Mutating a nanobody against an Odoribacter DUF1573 domain-containing protein

Target sequence: MYTLLIDELSSEYPATLETGKGRMNFKKTALDAGKLALNSEYEFNFEFENTGEEPVIITFVSSTCGCAKPEWSKKPILPHEKGVIKVRFHAEKYGNFVRSVFVQSTAQNFVEQLLLRGHVPFNHSNQ

Starting nanobody, numbered sequentially rather than by an antibody scheme: EVQLVESGGGLVQAGGSLRLSCAASGRILRINVMGWFRQAPGKERTFVARIEWESGITYYADSVKGRFTISRDNAKNTVYLQMNSLKPEDTAIYYCAALIQDSDGEFGLYWGQGTQVTVSS

Co-folded model of the target and the binder:
């Protein structure tokens, strides 16, 4: 029985969700984007499975900078169901980078930290 | 520079109570989530409880539900953990953790240095 009071989005969310027996299990918590072109847009996916016993709702996803914009489904992810955190990344600066993405959810996990790293080289062919 | 400082740990007999506090200070725009983890000797750090700051929604590990209560004081940027009916297996270092947006608008995950809780039988 996977019944949640999802419409309880106020500050008085029911106490019946206090344990959060869902569990987000990410396939990878760090992605290496490799070499990216300056001023280009990319999309990266952090895939996970709910390996817990209850549905998981992602409540908020944030990042360390505006250059990494997360997108996620607001629908419950049922036990053994898969989900994804999509990150649209704008490569603004040359050099190596590391960006963090923080995932809040109803799962037993506290806040999941995901890492997006990569490198924006100086264009060797620039003429 | 956001800092988390725990207090309230100590030695207590089984069946007793303790109240932990964790104060966030520094360049804080808003707190998203605060919570508690614990680590027993030789074991991995495990989740205890958290509170989503604006909504007040709370989550607890099964092992502490009904015995521990998490609460917050918005004005003091402080989270509390009231621990009742303590058992020897609650013995651990208790760590405060928080997801905080700093004054520059950047999100970060912060940890305190921990406070020892020892429950004697």
């Amino acid at each position: 029985m996977y019944t949640l009071l999802i419409d309880e989005l106020s500050s008085e969310y029911p106490a019946t969700l206090e344990t959060g027996k869902g569990r987000m299990n990410f396939k990878k918590t760090a992605l290496d984007a490799g070499k990216l072109a300056l001023n280009s847009e990319y999309e990266f996916n952090f895939e996970f499975e709910n390996t817990g016993e209850e549905p998981v709702i992602i409540t908020f996803v944030s990042s360390t900078c505006g250059c990494a914009k997360p997108e996620w489904s607001k629908k419950p992810i049922l036990p053994h169901e898969k989900g994804v955190i999509k990150v649209r990344f704008h490569a603004e600066k040359y050099g190596n980078f590391v960006r963090s993405v923080f995932v809040q959810s109803t799962a037993q996990n506290f806040v999941e930290q995901l890492l997006l790293r990569g490198h924006v080289p100086f264009n060797h062919s620039n003429q | 520079e956001v800092q988390l400082v725990e207090s309230g740990g100590g030695l207590v007999q089984a069946g007793g109570s303790l109240r932990l506090s964790c104060a966030a200070s520094g360049r804080i725009l808003r707190i998203n989530v605060m919570g508690w983890f614990r680590q027993a000797p030789g074991k991995e750090r495990t989740f205890v409880a958290r509170i989503e700051w604006e909504s007040g929604i709370t989550y607890y590990a099964d092992s502490v539900k009904g015995r521990f209560t998490i609460s917050r004081d918005n004005a003091k940027n402080t989270v509390y953990l009231q621990m009742n009916s303590l058992k020897p297996e609650d013995t651990a270092i208790y760590y405060c953790a928080a997801l905080i947006q700093d004054s520059d608008g950047e999100f970060g995950l912060y940890w305190g240095q921990g406070t020892q809780v020892t429950v004697s039988s």

All structures and mutation effects described here are computed predictions, not measurements.

Problem 1. The starting design is the first incumbent, the best so far. Its V33, in CDR1, rests against target Q104 and F110. S55 and I57 in CDR2 have no steady contacts, and G108 in CDR3 grazes target F102. What does V33L+S55D+I57S+G108N do? Solution. It is predicted to impair binding severely, and the incumbent stays. The mutant has no reliable placement on the target. Leucine may crowd the space beside target F110, but the mutations cannot be judged separately.

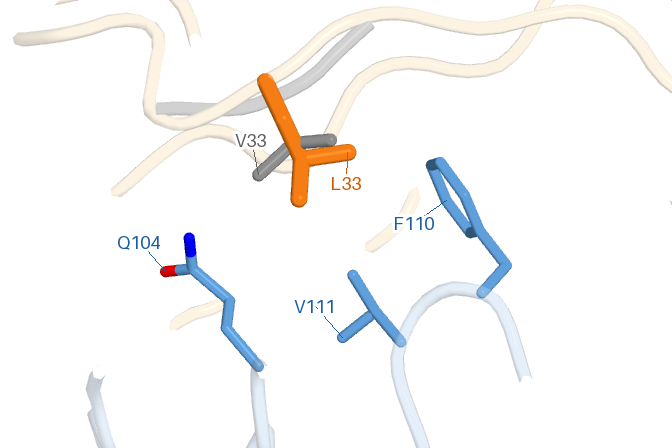
V33L laid onto the incumbent's pose, with the old side chain gray, the new one orange and target Q104, F110 and V111 blue. Each close-up shows one of several predicted models, with close polar atoms joined by dashes; the description keeps to bonds found in a majority of the models.

Problem 2. Nanobody N32 in CDR1 hydrogen-bonds to target Q104, V33 meets target Q104 and F110, and I57 is free. L99 in CDR3 lies against target F102, Q104 and V111. How does N32F+V33I+I57S+L99F fare? Solution. Predicted binding is much worse, with no dependable pose, so the mutant is dropped. Enlarging three side chains around target Q104 could overfill that area, and phenylalanine cannot make the hydrogen bond of N32.

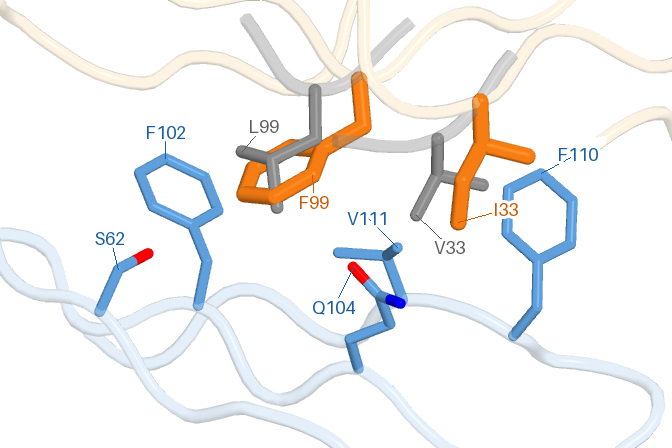
L99F and V33I near target F102, Q104, F110 and V111.

Problem 3. In CDR2, E52 brushes target T59, Q104 and S105, while I57 has no regular partner. What follows from E52D+I57Q? Solution. The pair is predicted to improve binding and becomes the incumbent. D52 only skims target S105, and Q57 reaches target Y2. The shorter acid may fit more comfortably, or the new contact may help; neither mutation is tested alone.

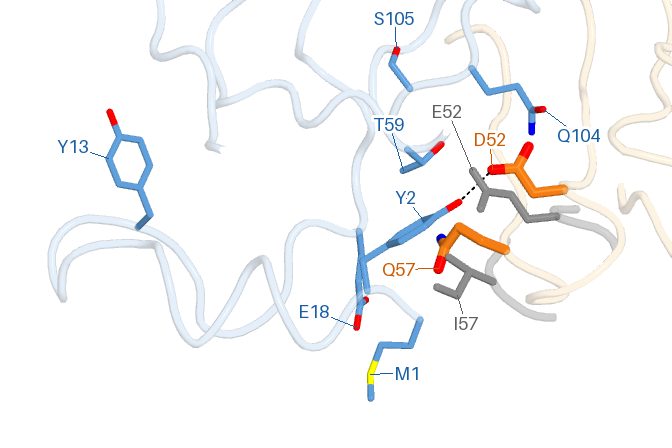
I57Q and E52D with target Y2, T59, Q104 and S105.

Problem 4. Nanobody N32 hydrogen-bonds to target Q104. What is the effect of N32R alone? Solution. Predicted binding is essentially unchanged, and the incumbent stands. The longer arginine keeps the hydrogen bond and reaches target F60. Framework F47 picks up target N109, but L99 loses target Q104, so gains and losses may cancel.

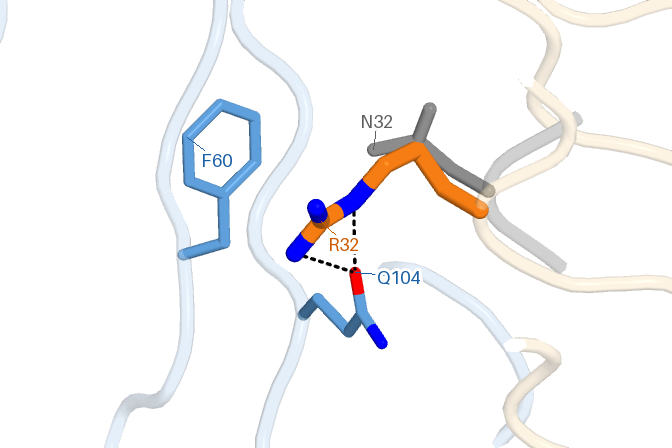
N32R beside target F60 and Q104.

Problem 5. Y59 in CDR2 leans on target G20 and T106, and A97 in CDR3 sits against target F110. What happens with Y59W+A97Y? Solution. These mutations are predicted to impair binding greatly and are discarded. No trustworthy complex emerges. Both add bulk where the surfaces already meet, and a tyrosine at 97 may take the space that target F110 needs.

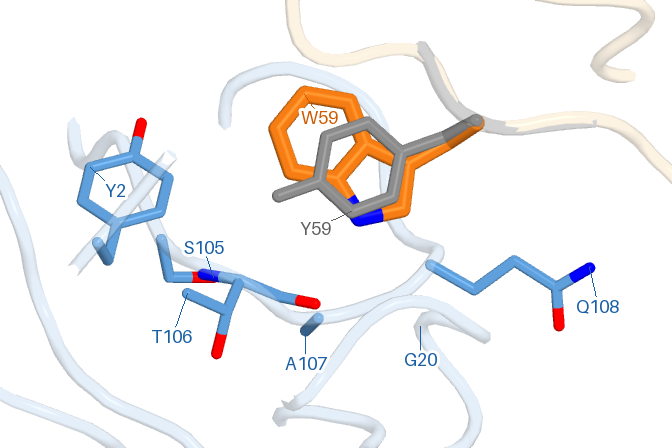
Y59W laid onto the incumbent's pose, near target G20, T106 and Q108.

Problem 6. G35 in CDR1 makes only glancing contact with target F110. How does G35F change matters? Solution. This single mutation is predicted to impair binding drastically, leaving the pose uncertain, and is not kept. Having no side chain, glycine probably leaves room for the target's ring, which a second ring would block.

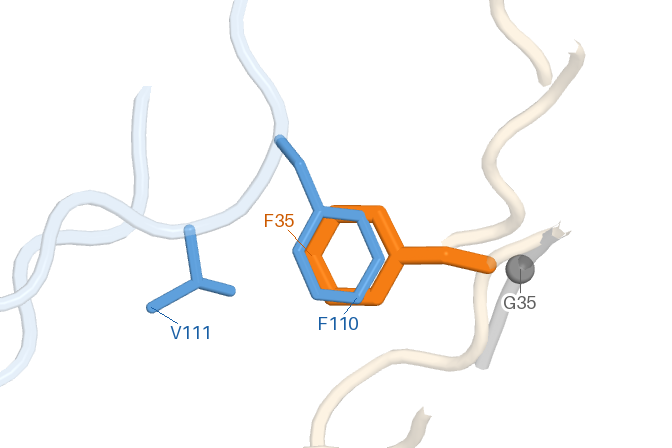
G35F laid onto the incumbent's pose, beside target F110 and V111.

Problem 7. Nanobody N32 bonds to target Q104, Q57 touches target Y2, and Y59 meets target G20 and T106. F107 in CDR3 covers target F60, S62 and F102. What comes of N32R+Q57I+Y59S+F107S? Solution. The mutant is predicted to improve binding, and all four mutations pass into the new incumbent. The pose shifts: R32 lies against target F60 and Q104, I57 against target L17 and T19, and S107 against target F102. S59 hydrogen-bonds to target T19, and the backbone of T58 pairs with that of target L17 and T19. F47 gains target N109, while L99 loses target V111. Trading aromatic rings for serines may let the backbones approach, though no single mutation can take the credit.

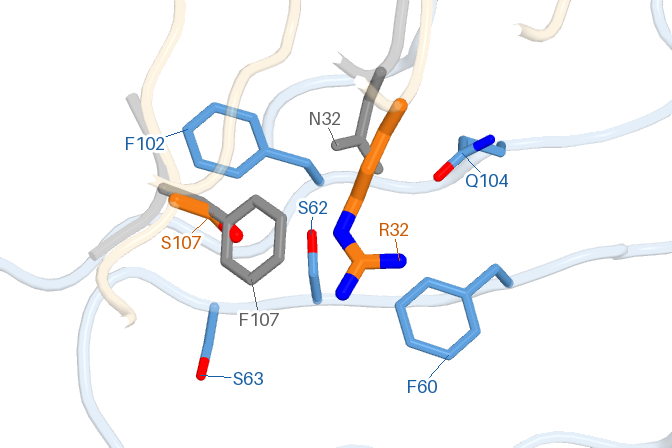
F107S and N32R with target F60, S62, F102 and Q104.

Problem 8. Nanobody R32 contacts target F60 and Q104, S59 bonds to target T19, and L99 meets target F102 and Q104. E106 in CDR3 grazes target T64. What is expected of R32K+S59Q+L99A+E106V? Solution. Modelled binding falls sharply, no convincing pose is found, and the incumbent remains. Alanine would remove nonpolar contact with target F102, and glutamine may be too long for position 59, but the cause is unresolved.

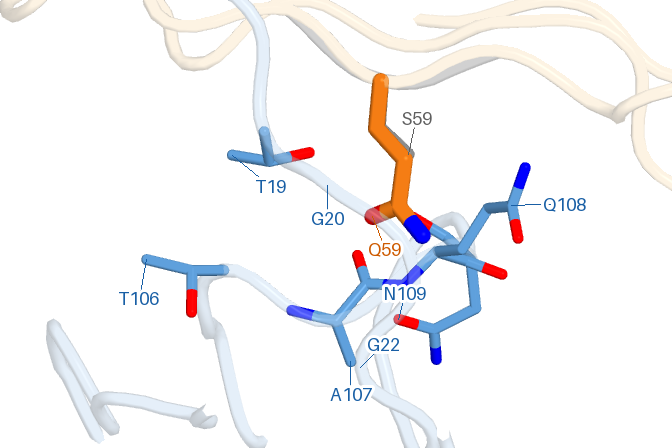
S59Q laid onto the incumbent's pose, near target T19, G20 and Q108.

Problem 9. Nanobody R32 touches target F60 and Q104, V33 touches target Q104, F110 and V111, and G35 skims target F110. T58 makes backbone hydrogen bonds with target L17 and T19. How does R32W+V33A+G35L+T58I compare? Solution. It is predicted to impair binding heavily and is set aside, with its position on the target unsettled. G35L echoes G35F by filling the space near target F110, although the other mutations may contribute.

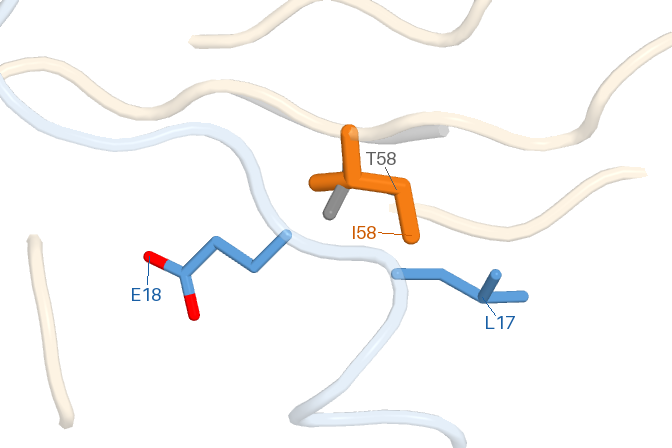
T58I laid onto the incumbent's pose, beside target L17 and E18.

Problem 10. Nanobody D52 lightly touches target T59 and S105, and S59 hydrogen-bonds to target T19. What does restoring the starting residues with D52E+S59Y do? Solution. The reversal is predicted to impair binding substantially, so D52 and S59 stay. E52 bonds to target Q104, Y59 rests on target T106, and L99 regains target V111, yet T58 loses its backbone bonds to target L17 and T19. The tyrosine plausibly holds CDR2 away from that loop, a cost the new contacts do not repay.

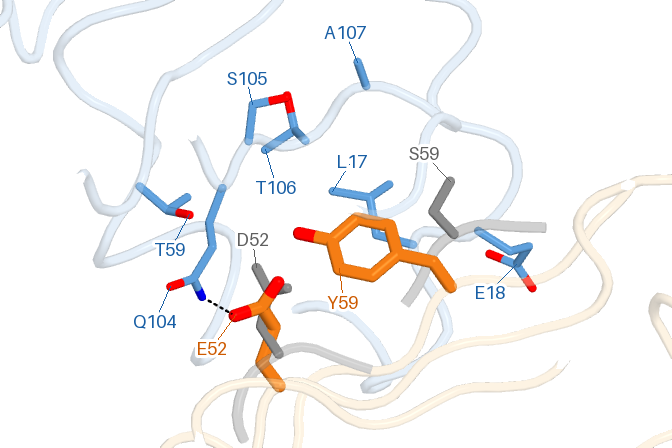
S59Y and D52E with target L17, Q104, S105 and T106.

Problem 11. R50 in CDR2 hydrogen-bonds to the backbone of target S105, A107 and N109 and lies against target F110. S55 is free, G108 grazes target F102, and L109 in CDR3 contacts target F102 and F110. What results from R50N+S55N+G108P+L109V? Solution. A large loss of binding is predicted, without a credible pose, and the mutant is rejected. Asparagine probably cannot span the backbone oxygens that arginine reaches. Proline may also distort CDR3, and valine offers the target's rings less surface.

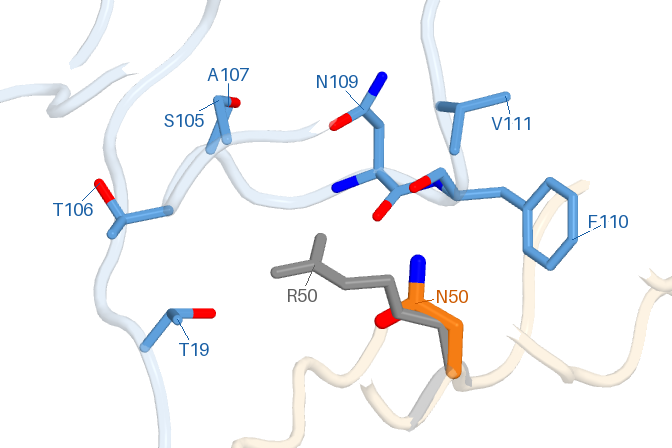
R50N laid onto the incumbent's pose, near target S105, A107, N109 and F110.

Problem 12. Nanobody I57 now lies against target L17 and T19. What does I57S do by itself? Solution. It is predicted to impair binding markedly, so isoleucine stays. Serine merely brushes target A15. Although L99 gains target V111, the backbone pairing of T58 with target L17 and T19 disappears, as does the contact of framework Y60 with target E18. In this pose, isoleucine's nonpolar bulk seems to hold CDR2 against the target loop.

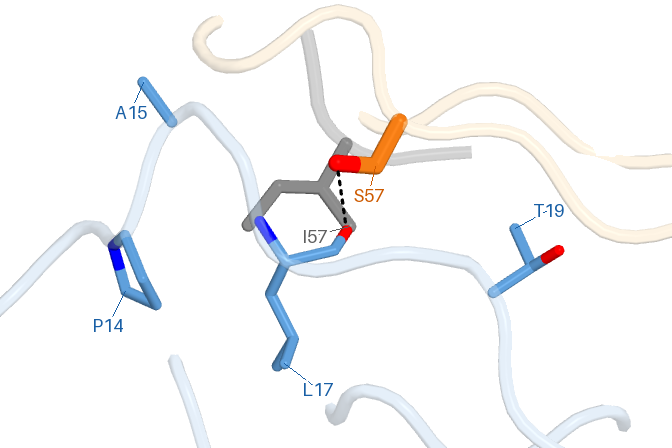
I57S near target P14, A15, L17 and T19.

Problem 13. Nanobody R32 meets target F60 and Q104, and M34 in CDR1 skims target F110. I57 contacts target L17 and T19, and S59 bonds to target T19. What about R32N+M34A+I57S+S59Y? Solution. Predicted binding is far poorer, and the incumbent holds. In a shifted pose, N32 keeps target F60, S57 has no steady partner, and Y59 meets target T106 and Q108. F47 loses target N109 and F110, and T58 its backbone pairing with target L17. I57S may be enough to explain the decline, given its effect alone.

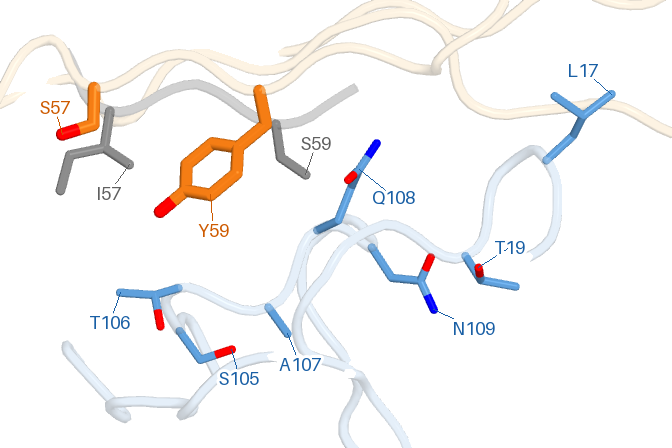
S59Y and I57S with target L17, T19, T106 and Q108.

Problem 14. Nanobody E106 makes only slight contact with target T64. What is the effect of E106T? Solution. The mutation is predicted to improve binding and joins the incumbent. T106 settles against target T64 and C65, and Q101 in CDR3 gains target F60, although T58 gives up one hydrogen bond to target T19. A short, uncharged side chain probably nestles against this loop more easily than glutamate.

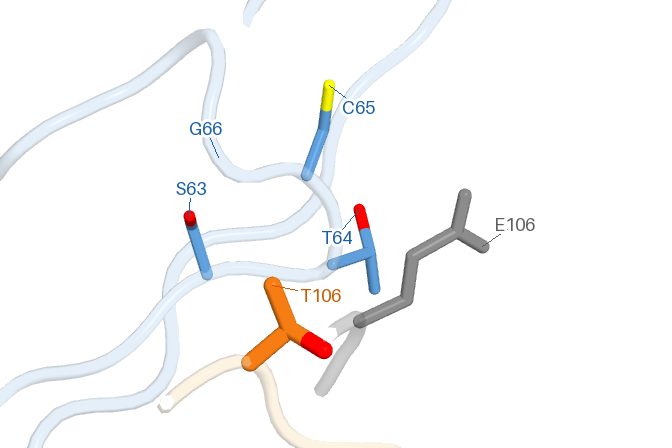
E106T beside target S63, T64, C65 and G66.

Problem 15. G56 in CDR2 has no steady contact. I57 now only grazes target P14, L17 and T19, and S59 grazes target T19, G20 and A107 through N109. S107 hydrogen-bonds to target S62 and pairs backbones with target S63. How does G56V+I57N+S59N+S107Y fare? Solution. It is predicted to impair binding considerably and is not adopted. The pose moves, with V56 skimming target A15, N57 skimming target T19, and N59 bonding to the target T19 backbone and touching target Q108. Y107 rests on target F60 and S62 without serine's hydrogen bonds, while Q101 loses target F60 and T106 loses target C65. The ring may push CDR3 outward, though the CDR2 mutations could matter too.

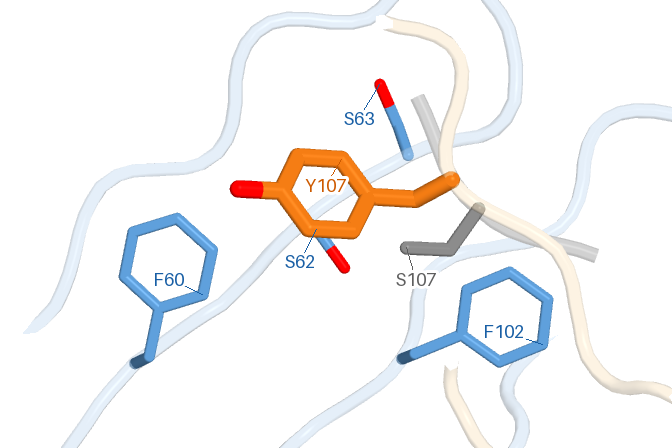
S107Y near target F60, S62, S63 and F102.

Problem 16. Neither G56 in CDR2 nor D104 in CDR3 touches the target consistently. What does G56N+D104R do? Solution. Binding is predicted to be much weaker, so the incumbent is retained. Neither new residue finds a steady partner, yet the pose shifts: F47 loses target N109, Q101 loses target F60, and framework D62 loses its hydrogen bond to target Q108. Direct contacts do not explain this; altered loop shape or charge might.

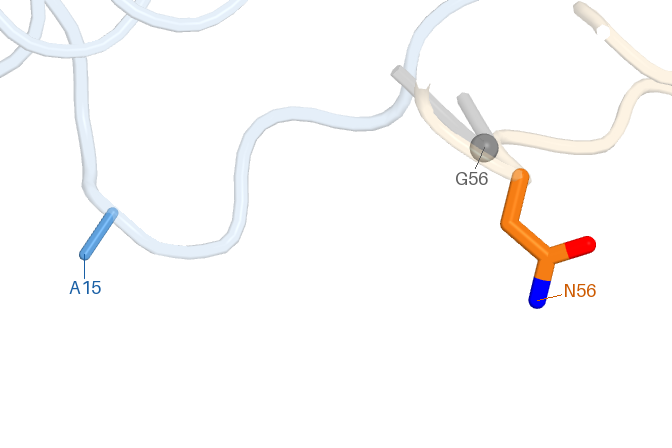
G56N near target A15.

Problem 17. Nanobody D52 just brushes target Q104. What happens with D52S? Solution. The mutation is predicted to impair binding profoundly, no reliable pose remains, and D52 is kept. So faint a contact does not account for the result. The acid may instead help organize CDR2 or nearby R50.

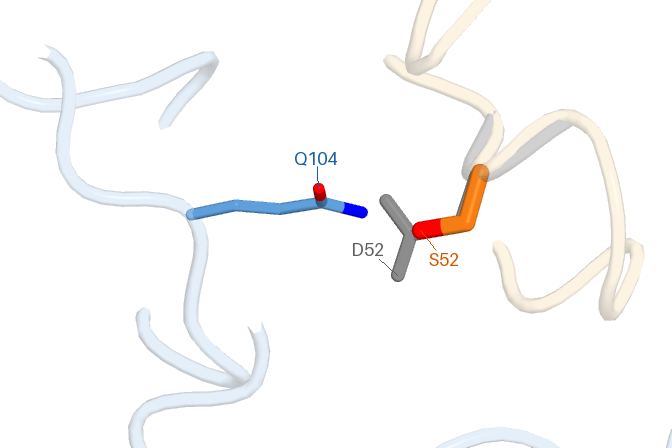
D52S laid onto the incumbent's pose, beside target Q104.

The best design overall is the mutant from Problem 14, which differs from the start by N32R+E52D+Y59S+E106T+F107S. It has a confidently modelled interface and is predicted to bind far better than the starting nanobody.

Final sequence: EVQLVESGGGLVQAGGSLRLSCAASGRILRIRVMGWFRQAPGKERTFVARIDWESGITSYADSVKGRFTISRDNAKNTVYLQMNSLKPEDTAIYYCAALIQDSDGTSGLYWGQGTQVTVSS

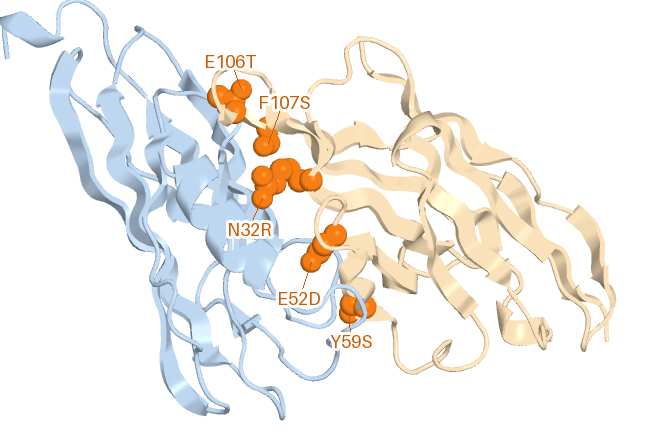
The final complex, with the target pale blue, the nanobody pale orange and side chains that differ from the start as orange spheres.

The predictions favor a snug, largely nonpolar pocket for target F110, built from nanobody V33, F37, F47, A97 and L109, with glycine at 35 leaving room. Nanobody L99 and L109 cover target F102. The long arginine at 50 hydrogen-bonds to target T19 and the backbone of target S105, A107 and N109, while framework Y60 and D62 bond to target Q108. Many of these residues were changed only in groups or not at all, so their individual importance is inferred.

On either side, the predictions favor close backbone approach. In CDR2, nonpolar I57 and small S59 accompany the pairing of T58 with target T19, and aspartate is the preferred residue at 52. In CDR3, small polar T106 and S107 fit along target S62 through C65. Nanobody R32 and Q101 meet target F60, although arginine at 32 made little difference alone.

The clearest things to avoid are phenylalanine at 35 and serine at 52 or 57, each predicted to be very costly by itself. Evidence from combined mutations also argues against aromatic rings at 59 and 107 in the final pose, extra bulk around target F110, shortening R50, and assuming that G56 and D104 can be changed freely because they lack contacts.